The target was a protein adenylyltransferase from Thermoactinomycetaceae. The site was a patch of helices and adjoining loops toward its C-terminus, where acidic side chains lay beside hydrophobic ones.

The target's sequence: MTSKRLVQLMESPILGHFDLLHLQRIHWYLFQDVYEWAGQLRTETISKPPTVFCLPYFLRPQAERIFAELRSERYLTGLDAESFSDRAAYYLAEINMLHPFREGNGRAQREFIRCLGLNTGYEIDWYALDADAMLEAMIESAHRSRAKLVRMIQISLANEKPNAELIRFYRRN

The starting binder, a nanobody: QVQLVESGGGLVQVGGSLRLSCVVSGSDFRLLKIGWYRQAPGKRREMVADITSRGRTNYAGSVKGRFTISRDNAKKTSYLQMNNVKPEDTGVYYCRLGRRTGYWGQGTQVTVSS

This is the structural model for those sequences.
Amino acid sequence: MTSKRLVQLMESPILGHFDLLHLQRIHWYLFQDVYEWAGQLRTETISKPPTVFCLPYFLRPQAERIFAELRSERYLTGLDAESFSDRAAYYLAEINMLHPFREGNGRAQREFIRCLGLNTGYEIDWYALDADAMLEAMIESAHRSRAKLVRMIQISLANEKPNAELIRFYRRN
Amino acid sequence: QVQLVESGGGLVQVGGSLRLSCVVSGSDFRLLKIGWYRQAPGKRREMVADITSRGRTNYAGSVKGRFTISRDNAKKTSYLQMNNVKPEDTGVYYCRLGRRTGYWGQGTQVTVSS
């Protein structure tokens, strides 16, 4: 089910303003057949020891701060591949610490970042990456360094320079 | 640059066994998934098996229980152990590092004869 919906999003990505609502819409689409609560912010405290994620009371204020910063950076437009990869890794790590859903955060946040890349002219191929290495990179980004996550995004890029055809593809939807 | 070289193909009798190898050079081998695909004459290339850096495997239904994929991260090598082969296993076997943004090998021919 969810894999089928991810394939559909590759052909017709969800448009939005790269804010919390956009992330929620992606989560709803991916999990609408799996979770009755798809697209809804969690009300529980959750953790994956040693990581404790954002407390539910702070989800909306923290999301607003993260996405306001993204807006102030012009949604990462105009960056070269190295800078895009560095900043995309930053936002992926920040959204991961937010962890706004009960389950399915990983796939939703990766799709959100993929859409962000398309809007800037970069195609991220998450399927090229080793899933265990990606999990390790996400854990390291929470506790030590984003360096591995940056590298993984770098090697996942299908193009070295912004591709206007990707931007037109994304915005056409 | 990244290169993948498959070896170990050849002629094998029905019910027999064959071991394929794929050696990778010049890459972030441990950061990218690796898998095996095959293409029979007149057919599309299909997934056979893939394996993560920590050894989690996925198999096509047609080979499950008969084939075993493995990887040696230190040697940057993946192996495909083919047991109890059938005529429908005939084809060119390719290893792949990554996906559409990744790399393919040149292929190695496997021919199953009765």

Residues are numbered sequentially along each chain, without an antibody numbering scheme. Every structure and outcome here is a model's prediction, plausible but never checked by experiment.

The first trial swapped R to G at position 30, in the binder's CDR1, where the arginine only grazed target D130 and A133. Of the two designs, the variant was the better predicted binder, and it became the best design so far. The glycine was just as peripheral, but binder D28 now rested against target I155. Losing a side chain that did little may have let the loop settle.

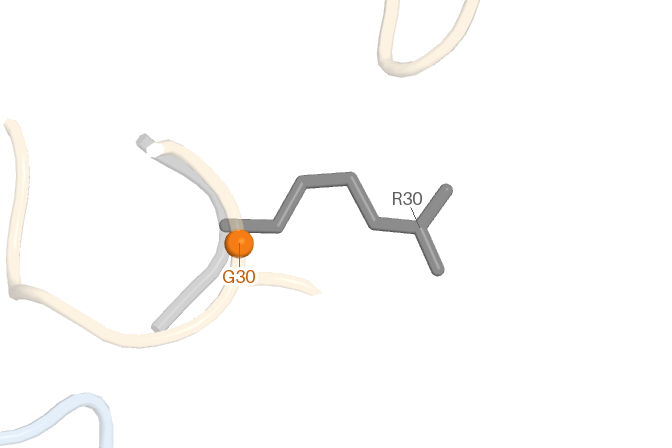
R to G at position 30, with no target residue near enough to draw; in close-ups, old side chains are gray, new ones orange and target residues blue. Each close-up shows one of several predicted models, with close polar atoms joined by dashes; a bond that most other predictions lack is treated as absent in the text.

The next swap was G to P at position 98, a CDR3 glycine that brushed target A128. Set against the best design so far, this variant was a far weaker predicted binder. The proline merely skimmed target D125, while binder L32, T52 and R99 lost contacts with target A128, D132 and Y127, respectively. Proline restricts the backbone, and it probably bent the loop out of register.

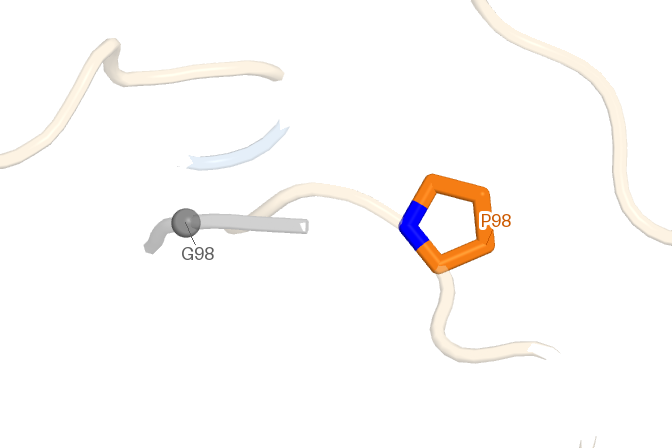
G to P at position 98, with the old binder overlaid on the new pose and no target residue near enough to draw.

Then came S to L at position 27, in CDR1, where the serine lay just within reach of target R151. This was predicted to destabilize the complex. The leucine found no lasting partner, and over in CDR3, binder T101 lost its hydrogen bonds to target D125. The local contacts didn't explain that distant effect.

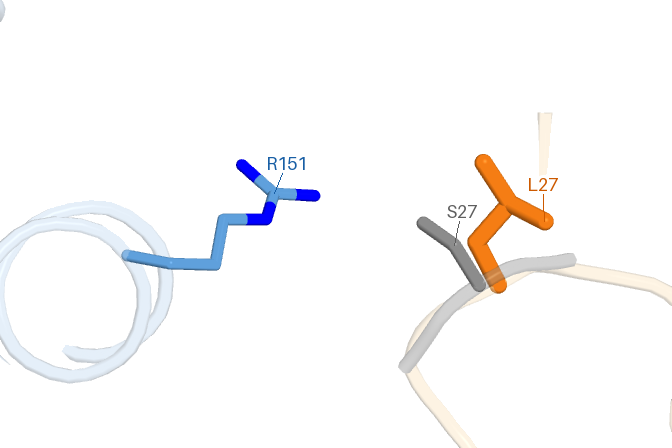
S to L at position 27, with target R151.

The fourth trial took L to V at position 32, a CDR1 leucine lying against target A128 and I155. In the model, the valine form performed far worse than the best design so far. Valine kept I155 and traded A128 for L129. Binder R99 gained a salt bridge to target D125, but the backbones of binder R100 and T101 let go of that aspartate. A shorter side chain, branched near the backbone, may have shifted how the loops sat.

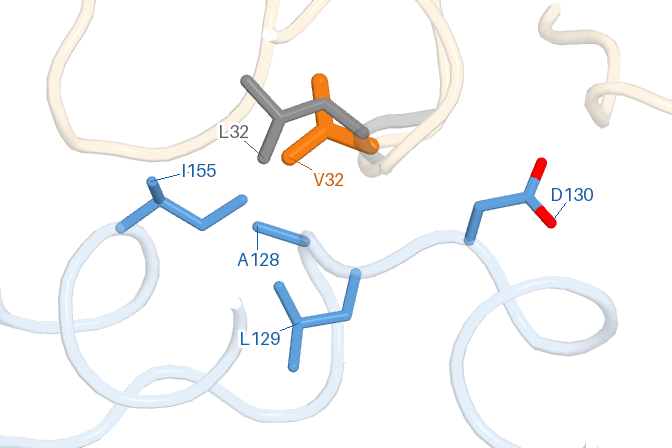
L to V at position 32, with target A128, L129, D130 and I155.

Next door, the swap was L to S at position 31. This leucine nestled against target M152 and I155, and its backbone hydrogen-bonded to that of target D130. The swap greatly weakened predicted binding. Serine kept the backbone bond and M152 but lost I155, and binder T101's hydrogen bonds to target D125 went too. It was probably too small and polar to cover this hydrophobic patch.

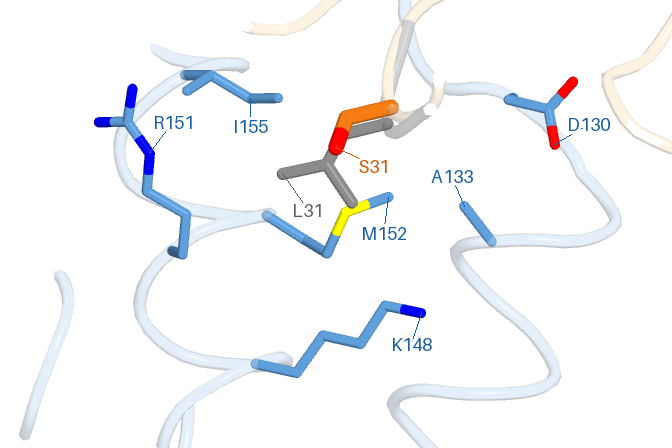
L to S at position 31, with target residues including D130, M152 and I155.

The sixth trial paired L to Y at position 32 with R to G at position 54. The leucine touched target A128 and I155; the arginine, in CDR2, lay against target D132 and formed a salt bridge with E136. Together, the swaps presumably made a superior binder, by the model's estimate, and both were carried forward. Tyrosine kept only I155, the glycine backbone hydrogen-bonded to D132, and binder L31 gained contact with target R151. The salt bridge was evidently dispensable, though this trial alone couldn't say which swap helped.

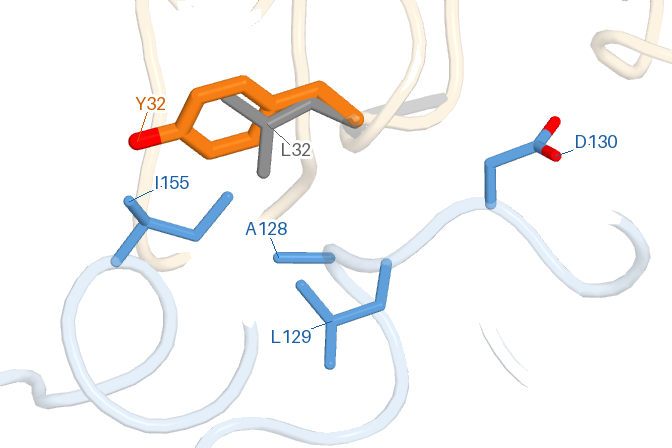
L to Y at position 32, with target A128, L129, D130 and I155.

Also in CDR2 was the swap S to I at position 53, where the serine hydrogen-bonded to target D130 through both backbone and side chain. Between this variant and the best design so far, the prediction favored the latter by a wide margin. Isoleucine kept the backbone bond but could only lean on the aspartate, and binder L31 and K33 lost some packing. A hydrocarbon had replaced the hydroxyl that the carboxylate seemed to need.

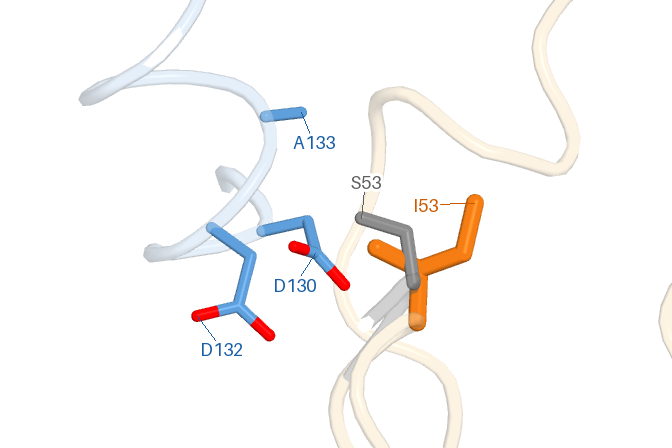
S to I at position 53, with target D130, D132 and A133.

The eighth trial swapped R to F at position 100, in CDR3. The arginine formed a salt bridge with target E123 and lay against D125, hydrogen-bonding to it through the backbone. Compared with the best design so far, the variant was expected to bind far more weakly. The model couldn't place it reliably, so there were no new contacts to read. An uncharged ring was likely a poor partner for these acidic residues.

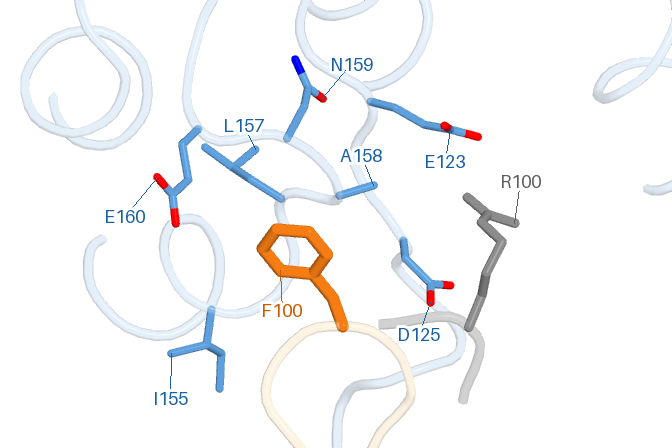
R to F at position 100, overlaid on the earlier pose, with target residues including E123 and D125.

Next was S to D at position 53, again replacing the serine that hydrogen-bonded to target D130. The computed outcome was a heavily destabilized complex, with no dependable binding geometry. Like isoleucine, aspartate could not donate the hydroxyl's hydrogen bond, and it probably added repulsion from target D130 and D132.

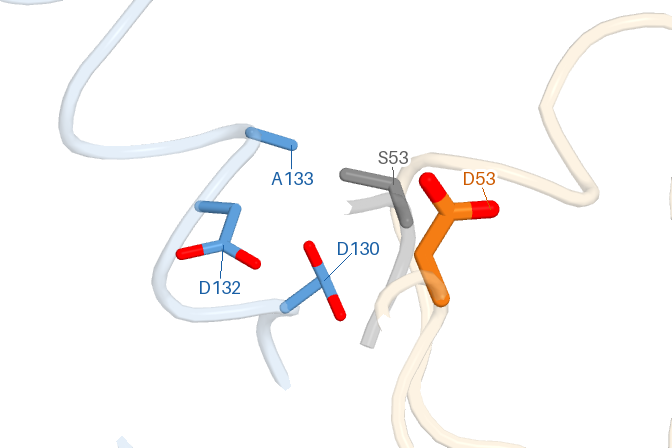
S to D at position 53, with target D130, D132 and A133.

The tenth trial took T to F at position 101. This CDR3 threonine hydrogen-bonded to target D125 through backbone and side chain, and fitted against D125, S156 and A158. The phenylalanine form was predicted to perform far worse than the best design so far. Its placement on the target was uncertain. The ring had no hydroxyl and was probably too bulky for the space.

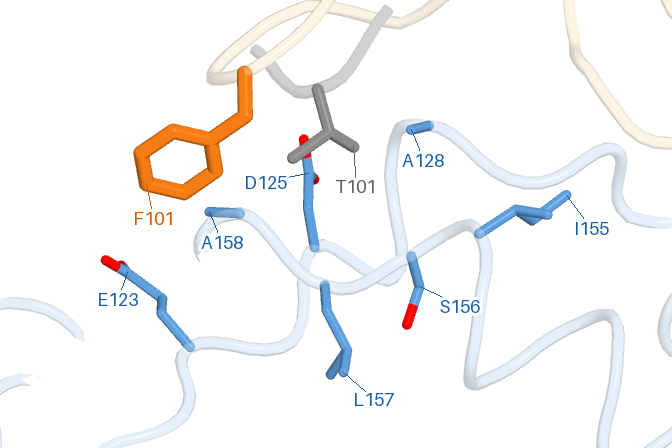
T to F at position 101, with target residues including D125, S156 and A158.

Then came G to K at position 30 together with G to W at position 98. The first glycine skirted target D130 and A133, and the second A128. The pair sharply weakened predicted binding, leaving no trustworthy pose. Either large side chain could have crowded its loop, and their effects couldn't be separated.

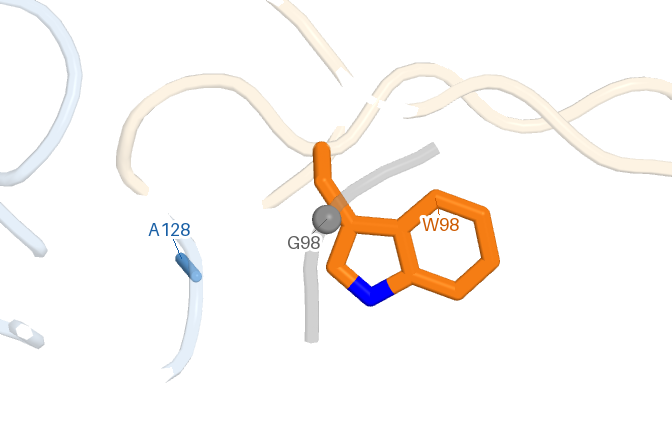
G to W at position 98, with target A128.

The twelfth trial swapped L to N at position 31. By now this leucine touched target K148, R151, M152 and I155, besides its backbone bond to D130. This presumably left the binder far inferior to the best design so far, and the model settled on no clear arrangement. Asparagine is close to leucine in size, so, taken with the serine result, this suggested that hydrophobic character mattered here.

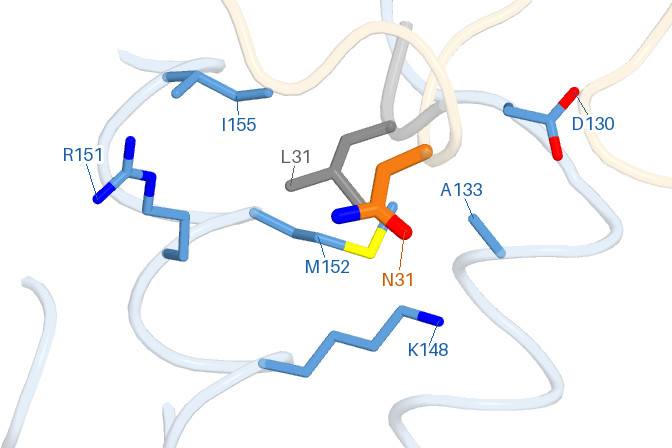
L to N at position 31, overlaid on the earlier pose, with target residues including K148, R151, M152 and I155.

The following trial combined R to T at position 56 with R to K at position 99. Binder R56, in CDR2, formed a salt bridge with target D132, while R99, in CDR3, lay against target Y127 and A128. Of the two designs, the best design so far was much the better predicted binder. The variant couldn't be positioned with confidence. Threonine gave up the charge, and lysine lacked arginine's flat guanidinium group; either or both might have been responsible.

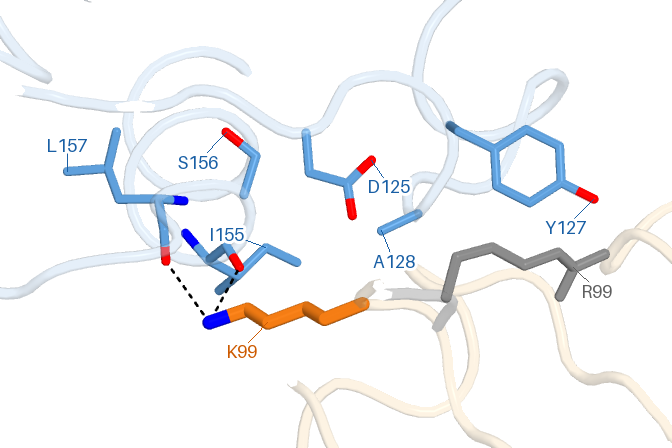
R to K at position 99, with target residues including Y127 and A128.

The fourteenth trial was Y to L at position 32, replacing the tyrosine that rested on target I155. Set against the best design so far, the variant was a roughly equivalent predicted binder, and the tyrosine stayed. Leucine regained target A128, while binder L31 lost target K148 and R151. Since either residue served at position 32, the sixth trial's gain probably came mainly from the glycine at position 54.

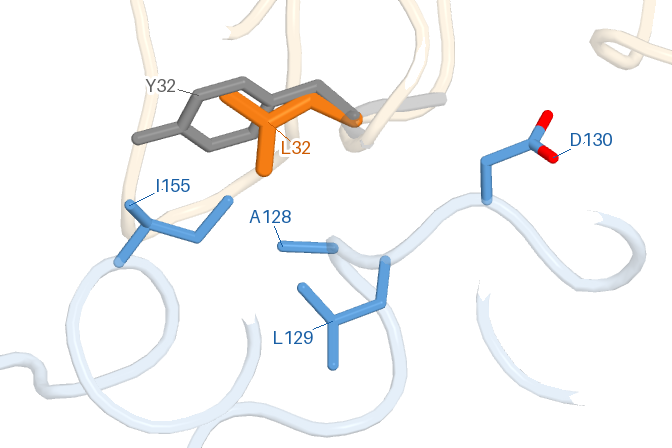
Y to L at position 32, with target A128, L129, D130 and I155.

Then came T to S at position 101, where the threonine bonded to target D125 and touched S156 and A158. This was predicted to destabilize the complex severely, and no reliable pose emerged. Serine kept the hydroxyl and lacked only a methyl group, so that methyl probably mattered, by filling space or holding the hydroxyl in position.

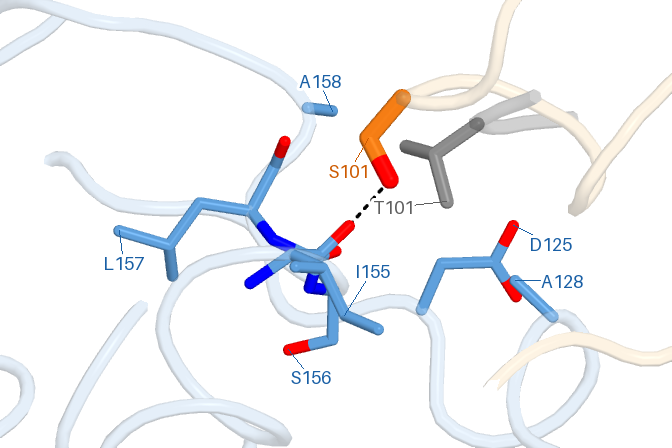
T to S at position 101, with target residues including D125, S156 and A158.

The same threonine, with the same contacts, was next swapped T to D at position 101. Against the target, the aspartate form performed far worse in the model than the best design so far. It held no persistent contact, and binder L31 and K33 also lost packing. Target D125 likely repelled it, and like phenylalanine and serine, it lacked threonine's combination of hydroxyl and methyl.

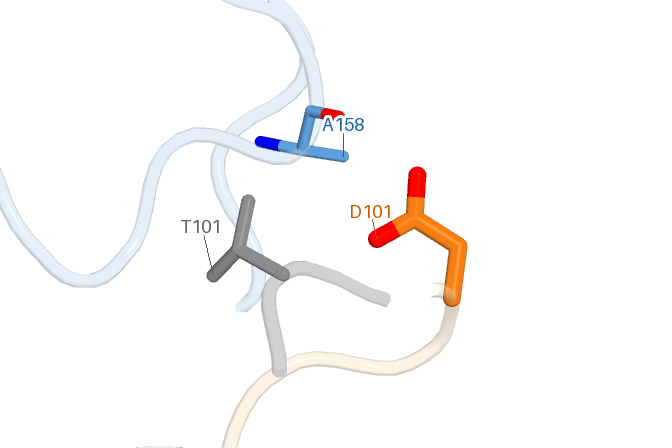
T to D at position 101, with the old binder overlaid on the new pose and target A158 drawn.

The seventeenth trial swapped R to L at position 100, the arginine that engaged target E123 and D125. This greatly weakened predicted binding and left the pose unresolved. With aliphatic and aromatic replacements faring alike, the likely common cause was the loss of positive charge beside an acidic loop.

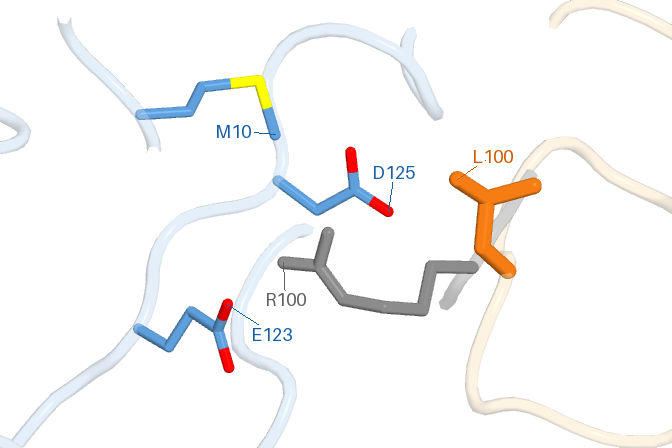
R to L at position 100, with target M10, E123 and D125.

Next was I to M at position 34, a CDR1 residue with no sustained target contact. By the model's reckoning, this made the binder superior to the best design so far, and it was kept. Methionine made no sustained contact either, and binder L31 lost its touch on target K148. The contacts didn't explain the gain, though altered packing within the nanobody was one possibility.

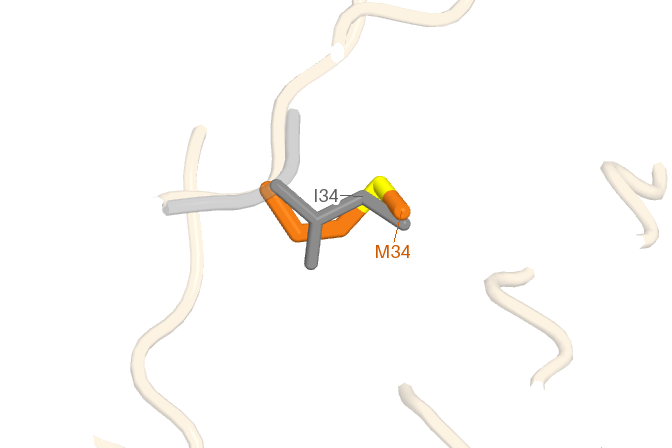
I to M at position 34, with no target residue near enough to draw.

That variant was the best overall, predicted to bind far better than the start, with a confidently modelled interface. It carried R to G at position 30, L to Y at position 32, I to M at position 34 and R to G at position 54.

Its sequence: QVQLVESGGGLVQVGGSLRLSCVVSGSDFGLYKMGWYRQAPGKRREMVADITSGGRTNYAGSVKGRFTISRDNAKKTSYLQMNNVKPEDTGVYYCRLGRRTGYWGQGTQVTVSS

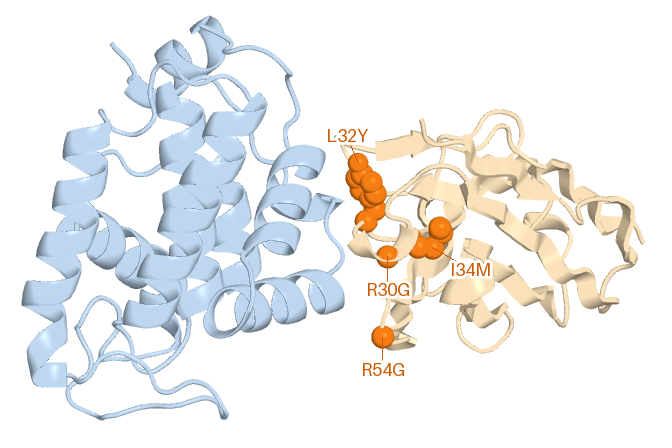
The whole final complex, with the target pale blue, the binder pale orange and the side chains that differ from the start as orange spheres.

So what did this target want? The predictions favored hydrogen-bond donors and positive charge facing its acidic residues: binder S53 at target D130, R100 at E123 and D125, and T101 at D125, where even serine was no substitute. On the hydrophobic side, they favored leucine at binder position 31 against target M152 and I155, and leucine or tyrosine at position 32 against I155.

The modelled interface also kept binder D28 paired with target R151, K33 along target Y127 to L129, and T52 and R56 bonded to target D132, with R99 against Y127 and A128, though none of these was tested alone. In the binder's supporting positions, the predictions favored glycine at 30, 54 and 98, serine over leucine at 27, and methionine at 34.

They argued against acidic or purely hydrophobic replacements at binder positions 53 and 101, hydrophobic ones at 100, polar ones at 31, valine at 32 and proline at 98. Overall, they favored keeping the anchoring side chains intact and making adjustments around them.